# A nanobody against a cupin domain protein

The target is a cupin domain protein from Jeotgalicoccus, and the sequence used here may cover only one domain of it. The binding site is a face of β-strands with adjoining loops, mixing charged and nonpolar side chains. The binder is a 118-residue nanobody, whose three variable loops are called CDR1, CDR2 and CDR3.

Target sequence: MIINPEETIELKNRFDGKGSIFSTSYIKEDDFEGIRKVLEIELEPHASIGYHQHIDEGEIYHIIEGKGEFQDSDGTFKPVSKGDCCVITKGQSHGLVNTEDKPLKIVAIIF

Starting nanobody: EVQLVESGGGLVQAGGSLRLSCAASGSTLIFLVRRWYRQAPGKQRELVASITISGRIEYVDSVKGRFTISRDNAENTLYLQMNSLKPEDTAVYYCWDLYLGAGVTEYWGQGTQVTVSS

The predicted pose of the binder on its target:
């Protein structure tokens, strides 16, 4: 099965973050068991996804292009770059900052 | 409001050194990224050095080994130690911060002139 992406949408100030991110959905809630969402997200230079909590789900950010700072479940910032995989589980919080003058691209998986 | 004030610029001979400072005003400041940029006459502003909250440091190739970015988080102050200065380092130097408060905001300093004579 090959999945066609949905239309890319612009989200401004996501979770009280900075600037614009561009989200493209591939898998939505109820499409499959065990996976809730699969998204490709592009953060503009210096844009961010604000620190926020996931209640009954986990989330993975897989960095596919660029560099940034991942705000982990303990609230600390950790450097991330292409190839890094950032994971939080139920009840945990996370955020992501594009620290560069170039786009930061991720695949986000909610489970 | 955060305000950034650069200092430490001036006239120096080639081969000399300068230390730039960028003091940030405000209480309880969280800096996601702090940078030095420079702009020479007739040129575009370019990144010189960057330090992230986790301590990741990057430099433009032309200053590697000569310039050192550092910070004093207790004093909310960013530094640029510039050694082995060359005439091509002549520019207005700006500090830039990506600050985390209620949201994420960027701030620019007003700049400090560095002039390197041959």
């Amino acid at each position: 099965m090959i999945i066609n992406p949905e239309e890319t949408i612009e989200l401004k100030n996501r979770f009280d973050g900075k600037g614009s991110i561009f989200s493209t959905s591939y898998i939505k809630e109820d499409d499959f068991e065990g996976i809730r969402k699969v998204l490709e997200i592009e953060l503009e230079p210096h844009a961010s996804i604000g620190y926020h909590q996931h209640i009954d789900e986990g989330e993975i950010y897989h960095i596919i292009e660029g560099k940034g700072e991942f705000q982990d479940s303990d609230g600390t910032f950790k450097p991330v770059s292409k190839g890094d995989c950032c994971v939080i589980t139920k009840g945990q919080s996370h955020g992501l900052v594009n620290t560069e003058d170039k786009p930061l691209k991720i695949v986000a998986i909610i489970f | 409001e955060v305000q950034l004030v650069e200092s430490g610029g001036g006239l120096v001979q080639a081969g000399g050194s300068l230390r730039l400072s960028c003091a940030a005003s405000g209480s309880t400041l969280i800096f996601l990224v702090r940078r030095w940029y420079r702009q020479a006459p007739g040129k575009q502003r370019e990144l010189v050095a960057s330090i992230t909250i986790s301590g990741r440091i990057e430099y433009v190739d032309s200053v590697k080994g000569r310039f050192t970015i550092s910070r004093d988080n207790a004093e909310n102050t960013l530094y640029l130690q510039m050694n082995s200065l060359k005439p091509e380092d002549t520019a207005v130097y700006y500090c830039w911060d990506l600050y985390l408060g209620a949201g994420v905001t960027e701030y620019w300093g007003q700049g400090t002139q560095v002039t390197v004579s041959s």

Residues are numbered sequentially along each chain, with no antibody numbering scheme. On the target, the strands contribute His46, Ser48, Lys67 to Glu69, Phe77 to Val80, and Val97. The loops contribute Asp16, Lys18, and Thr99 to Asp101.

Every structure and every effect on binding described here is computed, not measured. Each round makes one edit to the working design, meaning the best design so far, and compares the variant with it.

## Around the target's Lys18 and Glu69

Round 1 changes glutamate 106 to leucine in CDR3, and the predicted affinity trails that of the working design. The binder's Glu106 lies against the target's Lys18 and forms a salt bridge with it. Leucine could touch the hydrocarbon part of a lysine but cannot pair with its charge. The variant has no reliable modelled pose, and the lost charge pair is a likely reason.

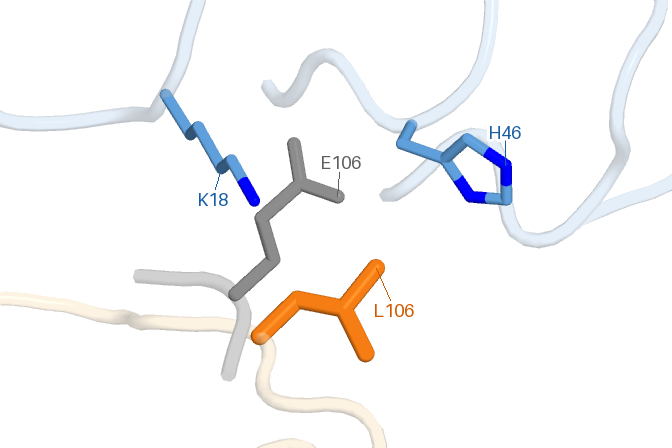
Glutamate 106 to leucine near the target's Lys18 and His46, with the old side chain in gray, the new one in orange and target residues in blue. Throughout, dashed lines are the polar contacts of just the one model drawn; the text counts only contacts that most of the models share.

With serine 54 changed to isoleucine in round 2, the binder is predicted to underperform the working design. Ser54, in CDR2, hydrogen-bonds to the target's Glu69 and rests against its Lys78 and Pro79. Isoleucine adds branched bulk and has no hydroxyl to offer the carboxylate. Where this variant sits on the target is uncertain.

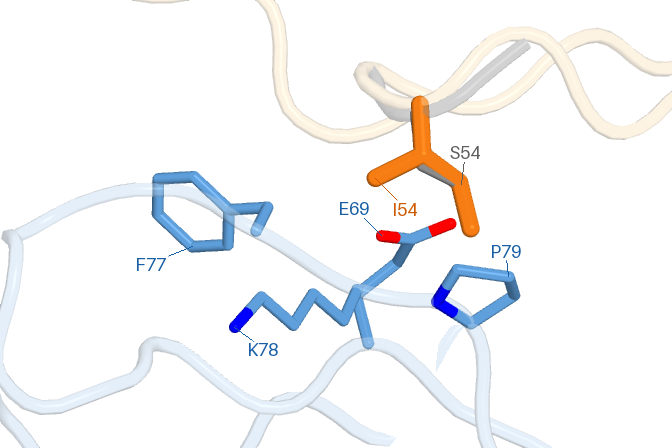
Serine 54 to isoleucine, overlaid on the earlier pose, with the target's Glu69, Phe77, Lys78 and Pro79.

Round 3 takes serine 54 to lysine, which is probably a looser binder than the working design. A positive charge might seem a natural partner for the target's Glu69, but lysine carries it at the end of a long chain, and the target's own Lys78 is nearby. No dependable pose emerges, suggesting that charge cannot stand in for the short hydrogen bond. Ser54 stays.

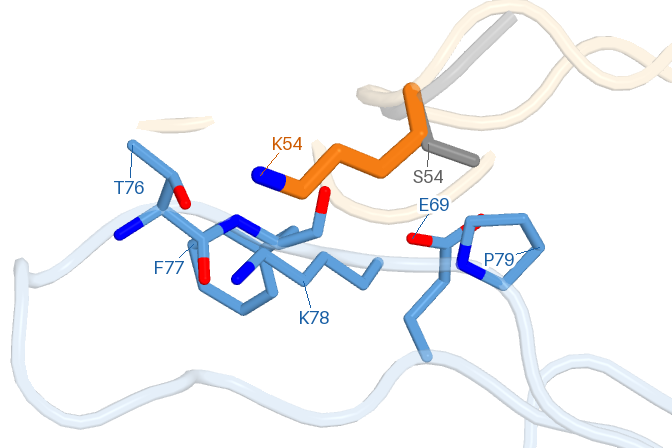
Serine 54 to lysine, overlaid on the earlier pose, with the target's Glu69, Lys78 and Pro79.

## Nonpolar side chains of CDR1 and CDR3

In round 4, changing valine 33 to leucine is expected to raise affinity for the target. This CDR1 position lies against the target's Thr99 both before and after the edit. Leucine is one carbon larger and branches farther from the backbone, so it may fill the space beside the threonine more completely. Leu33 joins the working design.

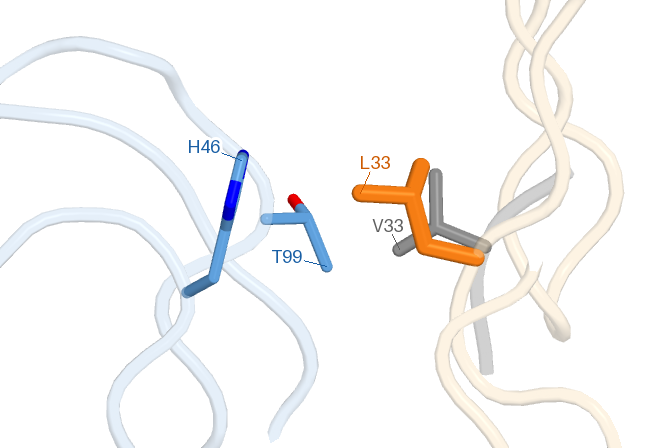
Valine 33 to leucine beside the target's His46 and Thr99.

Round 5 examines valine 104 to phenylalanine, and the computed result is a loss in binding relative to the working design. Both side chains touch the target's Lys18 from CDR3, so the contacts alone do not explain the difference. The ring finds no additional partner and may simply fit less comfortably. Valine is retained.

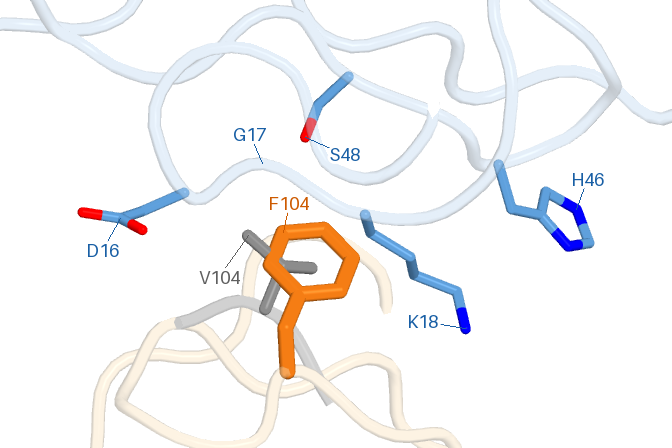
Valine 104 to phenylalanine near the target's Asp16, Lys18, His46 and Ser48.

## CDR2 and the target's strands

Applied in round 6, serine 54 to glycine is predicted to be highly detrimental to binding. In the current working design, Ser54 bonds to the target's Glu69 and touches its Pro79. Glycine removes the side chain and makes the loop more flexible, and the pose becomes uncertain. Excess bulk therefore seems not to be the only hazard at this position.

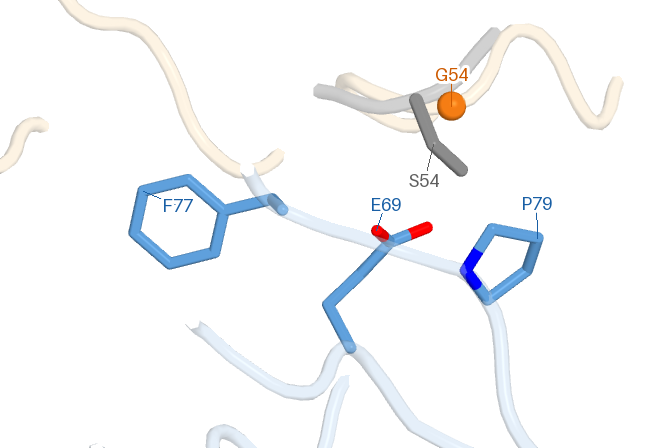
Serine 54 to glycine with the target's Glu69, Phe77 and Pro79.

Round 7 changes threonine 52 to valine, and the predicted affinity falls far short of the working design's. The binder's Thr52 hydrogen-bonds to the target's Glu69 while nestling against that residue and Thr99. Valine has nearly the same shape, with a methyl replacing the hydroxyl, which makes the comparison especially informative. The variant cannot be placed reliably, pointing to the hydroxyl as the feature that matters.

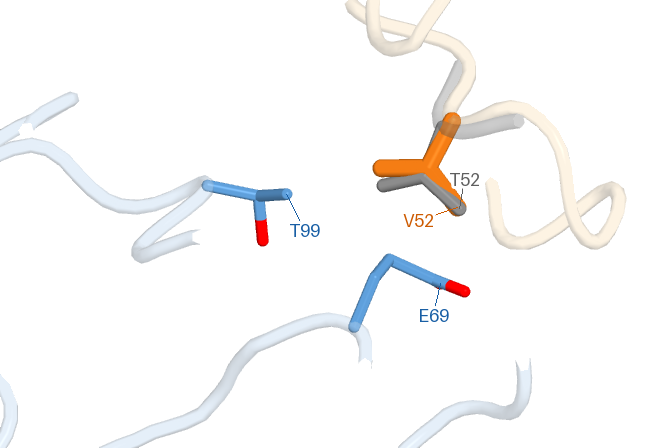
Threonine 52 to valine beside the target's Glu69 and Thr99.

With arginine 56 changed to tyrosine in round 8, the modelled binding is much weaker than the working design's. The binder's Arg56 lies along the target's Lys67, in a region that also holds the acidic Glu69 and Glu100. The variant has no well-defined pose. A rigid, neutral ring may suit these surroundings less well than a flexible, positive side chain.

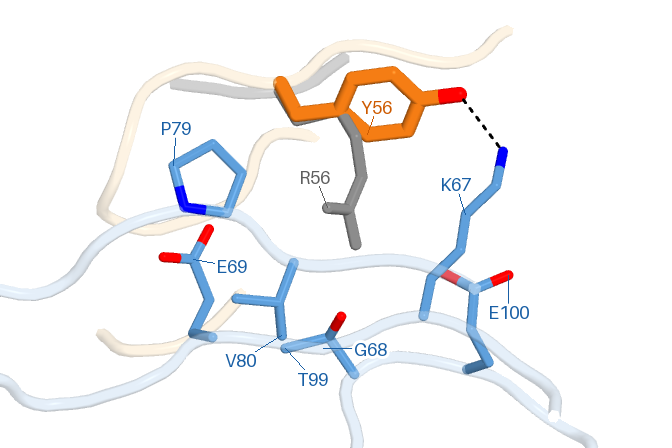
Arginine 56 to tyrosine among the target's Lys67, Gly68, Glu69, Thr99 and Glu100.

Round 9 takes serine 54 to asparagine, which probably binds far more loosely than the working design. Asparagine can donate a hydrogen bond, as serine does to the target's Glu69, but its amide is larger and reaches farther. No trustworthy pose results. The space by the target's Pro79 appears to call for a particular geometry as well as polarity.

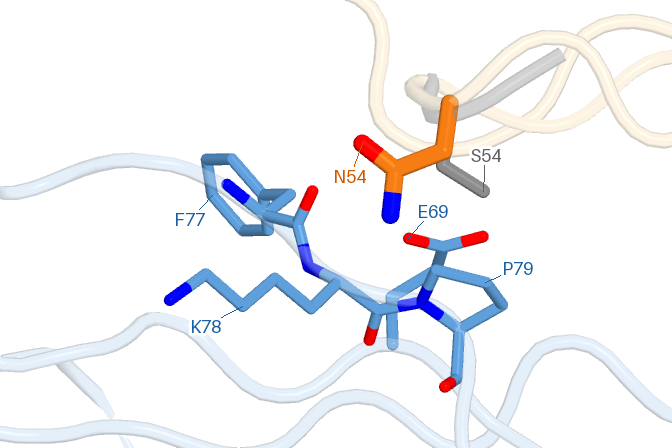
Serine 54 to asparagine, overlaid on the earlier pose, with the target's Glu69, Phe77, Lys78 and Pro79.

## Packing and polar contacts in CDR3 and CDR2

In round 10, changing tryptophan 96 to histidine is expected to lower affinity sharply. Trp96, at the base of CDR3, presses against the target's His46. Histidine is also aromatic, but it is smaller and more polar, and the variant's placement is doubtful. The broad face of tryptophan probably provides coverage that the smaller ring cannot.

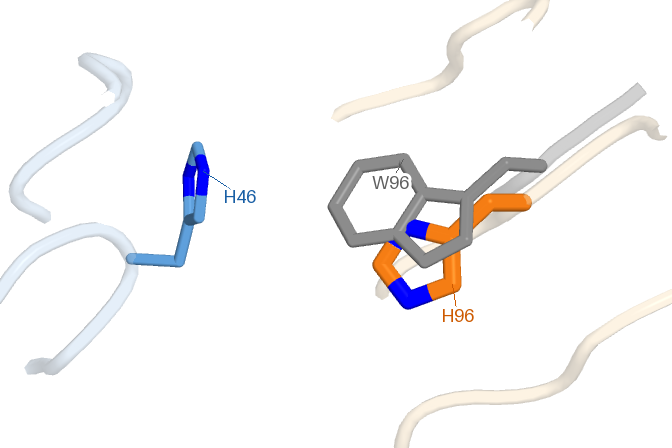
Tryptophan 96 to histidine beside the target's His46.

Round 11 examines valine 104 to leucine, and the computed result is a large loss in binding. Val104 touches the target's Lys18, whereas the leucine variant yields no dependable pose. Both phenylalanine and leucine are larger than valine, and neither branches at the β-carbon. Compactness or that branching may be what suits this position.

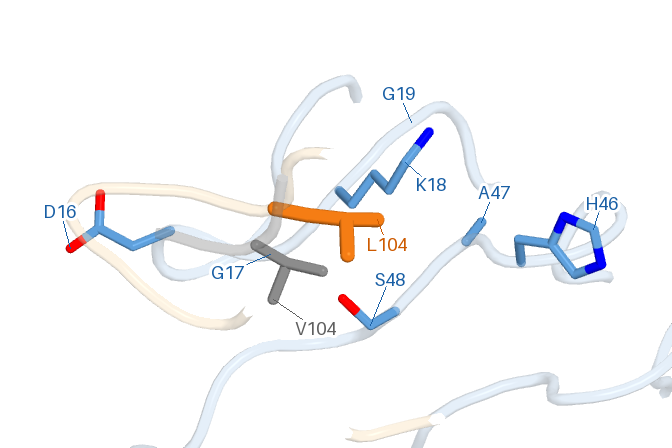
Valine 104 to leucine, overlaid on the earlier pose, with the target's Asp16, Lys18, His46 and Ser48.

Applied in round 12, serine 54 to alanine is predicted to be very damaging to binding. Alanine is serine without the hydroxyl, so it should still fit beside the target's Pro79, but its side chain cannot bond to Glu69. The pose is again unresolved. Together with the other replacements here, this argues for a small side chain bearing a hydroxyl.

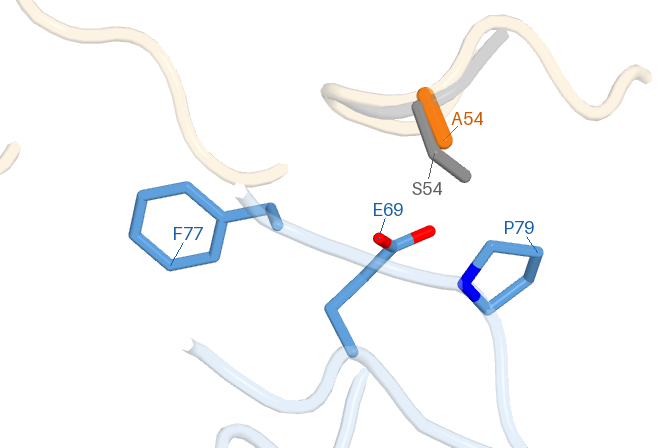
Serine 54 to alanine, overlaid on the earlier pose, with the target's Glu69, Phe77 and Pro79.

Round 13 changes glutamate 58 to methionine, and the predicted affinity is below that of the working design. Glu58, in CDR2, forms a salt bridge with the target's Lys67 but also sits near the like-charged Glu100. Methionine removes both interactions and makes no lasting target contact. Elsewhere, the binder's Leu100 gains contact with the target's Phe77. The salt bridge seems to be worth more than this new packing and the relief from repulsion combined.

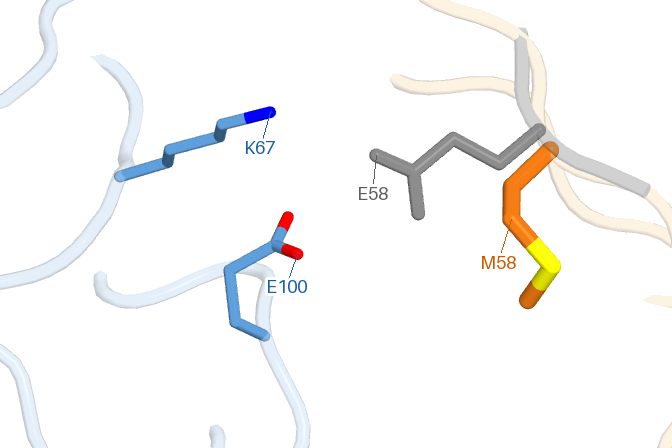
Glutamate 58 to methionine near the target's Lys67 and Glu100.

With leucine 98 changed to asparagine in round 14, the binder is predicted to fall well behind the working design. Leu98, in CDR3, rests on the target's Lys18, whose long hydrocarbon stem can act as a nonpolar surface. Asparagine is similar in outline but polar, and it leaves the pose uncertain. This contact probably depends on leucine's hydrophobic character.

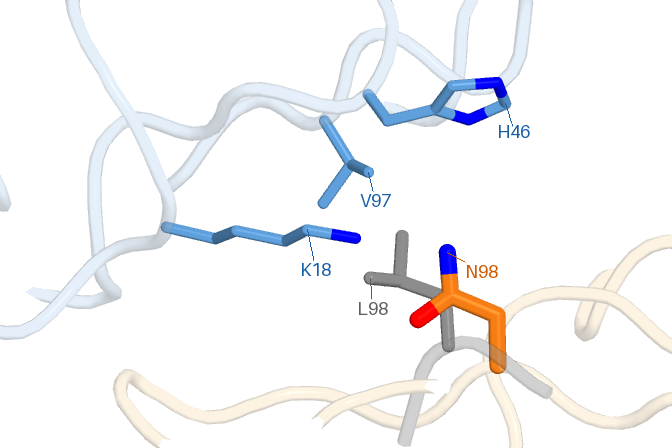
Leucine 98 to asparagine near the target's Lys18, His46 and Val97.

Round 15 takes threonine 52 to asparagine, which probably binds much more weakly than the working design. Threonine both bonds to the target's Glu69 and fits against its Thr99, while the asparagine variant has no reliable placement. Valine keeps the shape without the hydrogen-bond donor, and asparagine keeps a donor without the shape. The position appears to need both, so Thr52 stays.

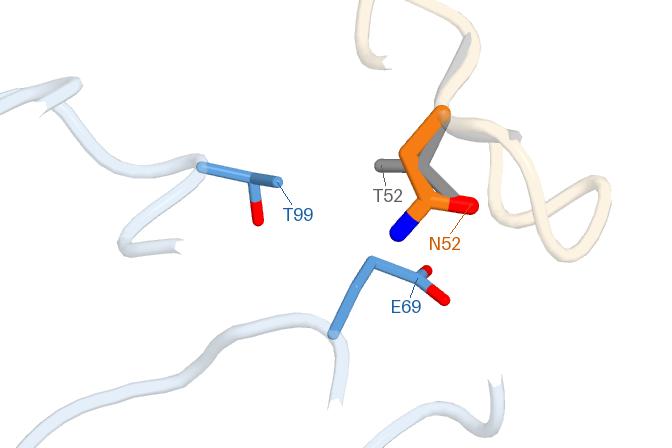
Threonine 52 to asparagine, overlaid on the earlier pose, with the target's Glu69 and Thr99.

## Loop positions on and off the contact surface

In round 16, changing isoleucine 53 to valine is expected to increase affinity. Either side chain lies against the target's Glu69 and Phe77, so no new partner accounts for the gain. Valine stays nonpolar and β-branched while shedding one carbon, which may let CDR2 settle more closely and position the neighbouring Thr52 and Ser54. Val53 is carried forward alongside Leu33.

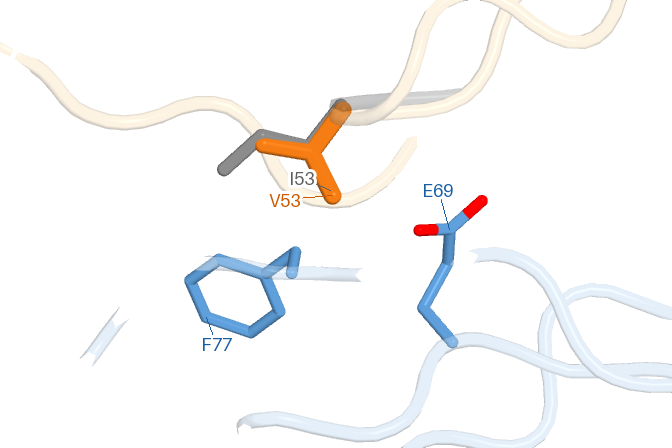
Isoleucine 53 to valine beside the target's Glu69 and Phe77.

Round 17 examines the binder's tyrosine 99 changed to valine, and the computed result is a gain in binding over the working design. Neither side chain makes lasting contact with the target, so the contacts offer no explanation. An indirect effect on the shape of CDR3 is possible, since the adjacent Leu98 touches the target's Lys18. Val99 enters the working design.

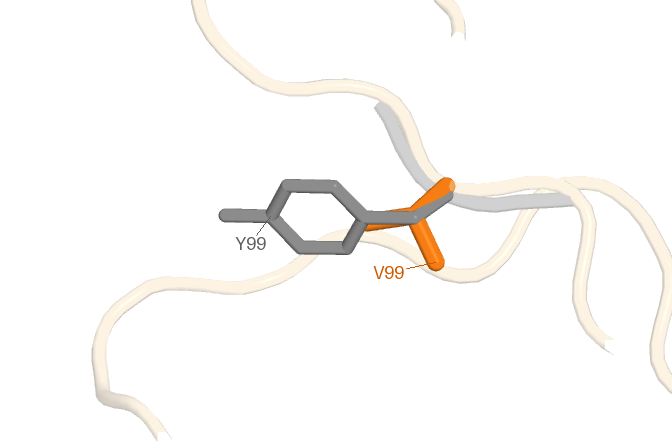
Tyrosine 99 to valine, with no target residue close enough to draw.

Applied in round 18, threonine 28 to asparagine is predicted to be strongly unfavorable for binding. Thr28, in CDR1, has no steady contact with the target, yet replacing it makes the whole pose uncertain. No lost contact explains this. Threonine may help shape the loop that presents the binder's Leu32 and Leu33, and it is kept.

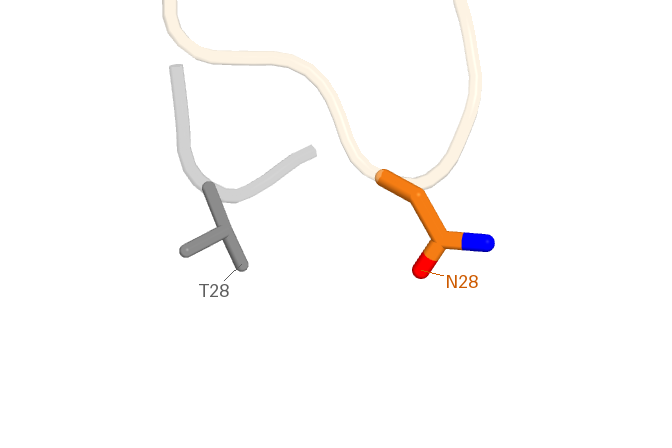
Threonine 28 to asparagine, overlaid on the earlier pose, with no target residue close enough to draw.

Round 19 changes leucine 33 to threonine, and the predicted affinity is far below that of the working design. Leucine sits snugly against the target's Thr99, whereas the shorter, more polar threonine only grazes it. Valine is also short and also fares worse than leucine, so this position seems to reward nonpolar reach. Leu33 remains.

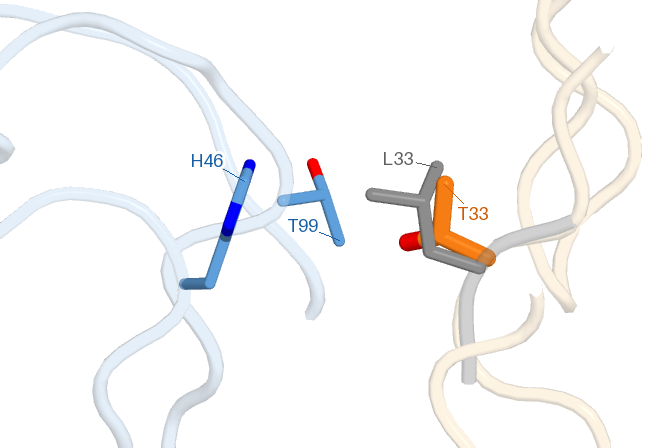
Leucine 33 to threonine beside the target's His46 and Thr99.

## The complex as a whole

The best design overall carries three edits: valine 33 to leucine, isoleucine 53 to valine, and tyrosine 99 to valine. It is predicted to bind far better than the starting nanobody, and its interface is modelled with confidence.

Final nanobody: EVQLVESGGGLVQAGGSLRLSCAASGSTLIFLLRRWYRQAPGKQRELVASITVSGRIEYVDSVKGRFTISRDNAENTLYLQMNSLKPEDTAVYYCWDLVLGAGVTEYWGQGTQVTVSS

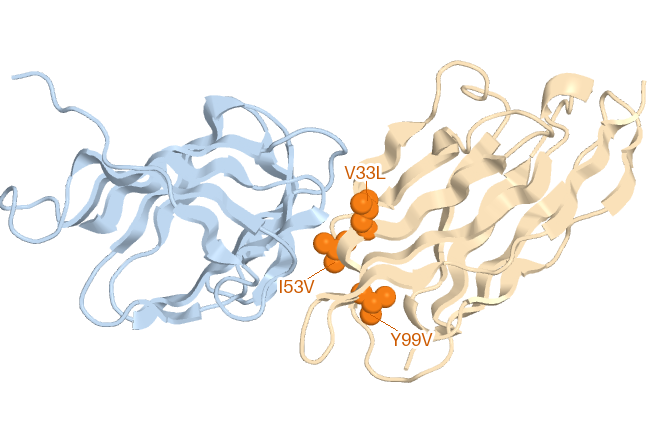
The final complex, with the target in pale blue, the binder in pale orange and side chains that differ from the start as orange spheres.

## What this target wants from a binder

The predictions favor short hydroxyl side chains facing the target's Glu69: threonine at binder position 52 and serine at 54, with a compact valine between them against the target's Phe77. They also favor glutamates at binder positions 58 and 106, paired with the target's Lys67 and Lys18 respectively. The binder's Arg56 is worth keeping too. In the final model it forms a salt bridge with the target's Glu100 and hydrogen-bonds to its Thr99 and the backbone of its Gly68.

For packing, the predictions favor leucine at binder position 33 against the target's Thr99, tryptophan at 96 against its His46, and Leu98 and Val104 along its Lys18. The binder's Leu32 covers the target's Phe77 and Val97, while its Arg35 engages the target's His46, Asp101 and Thr99 backbone. Both appear in the starting and final interfaces, though neither is tested by an edit. Away from direct contact, the binder's Val99 and Thr28 are preferred for reasons that remain unclear.

The predictions argue against removing or replacing the CDR2 hydroxyls, trading charged side chains for neutral ones, enlarging position 104, and putting smaller or more polar residues at 33, 96 or 98. The edits they favor are nonpolar replacements that leave the hydrogen bonds and salt bridges in place.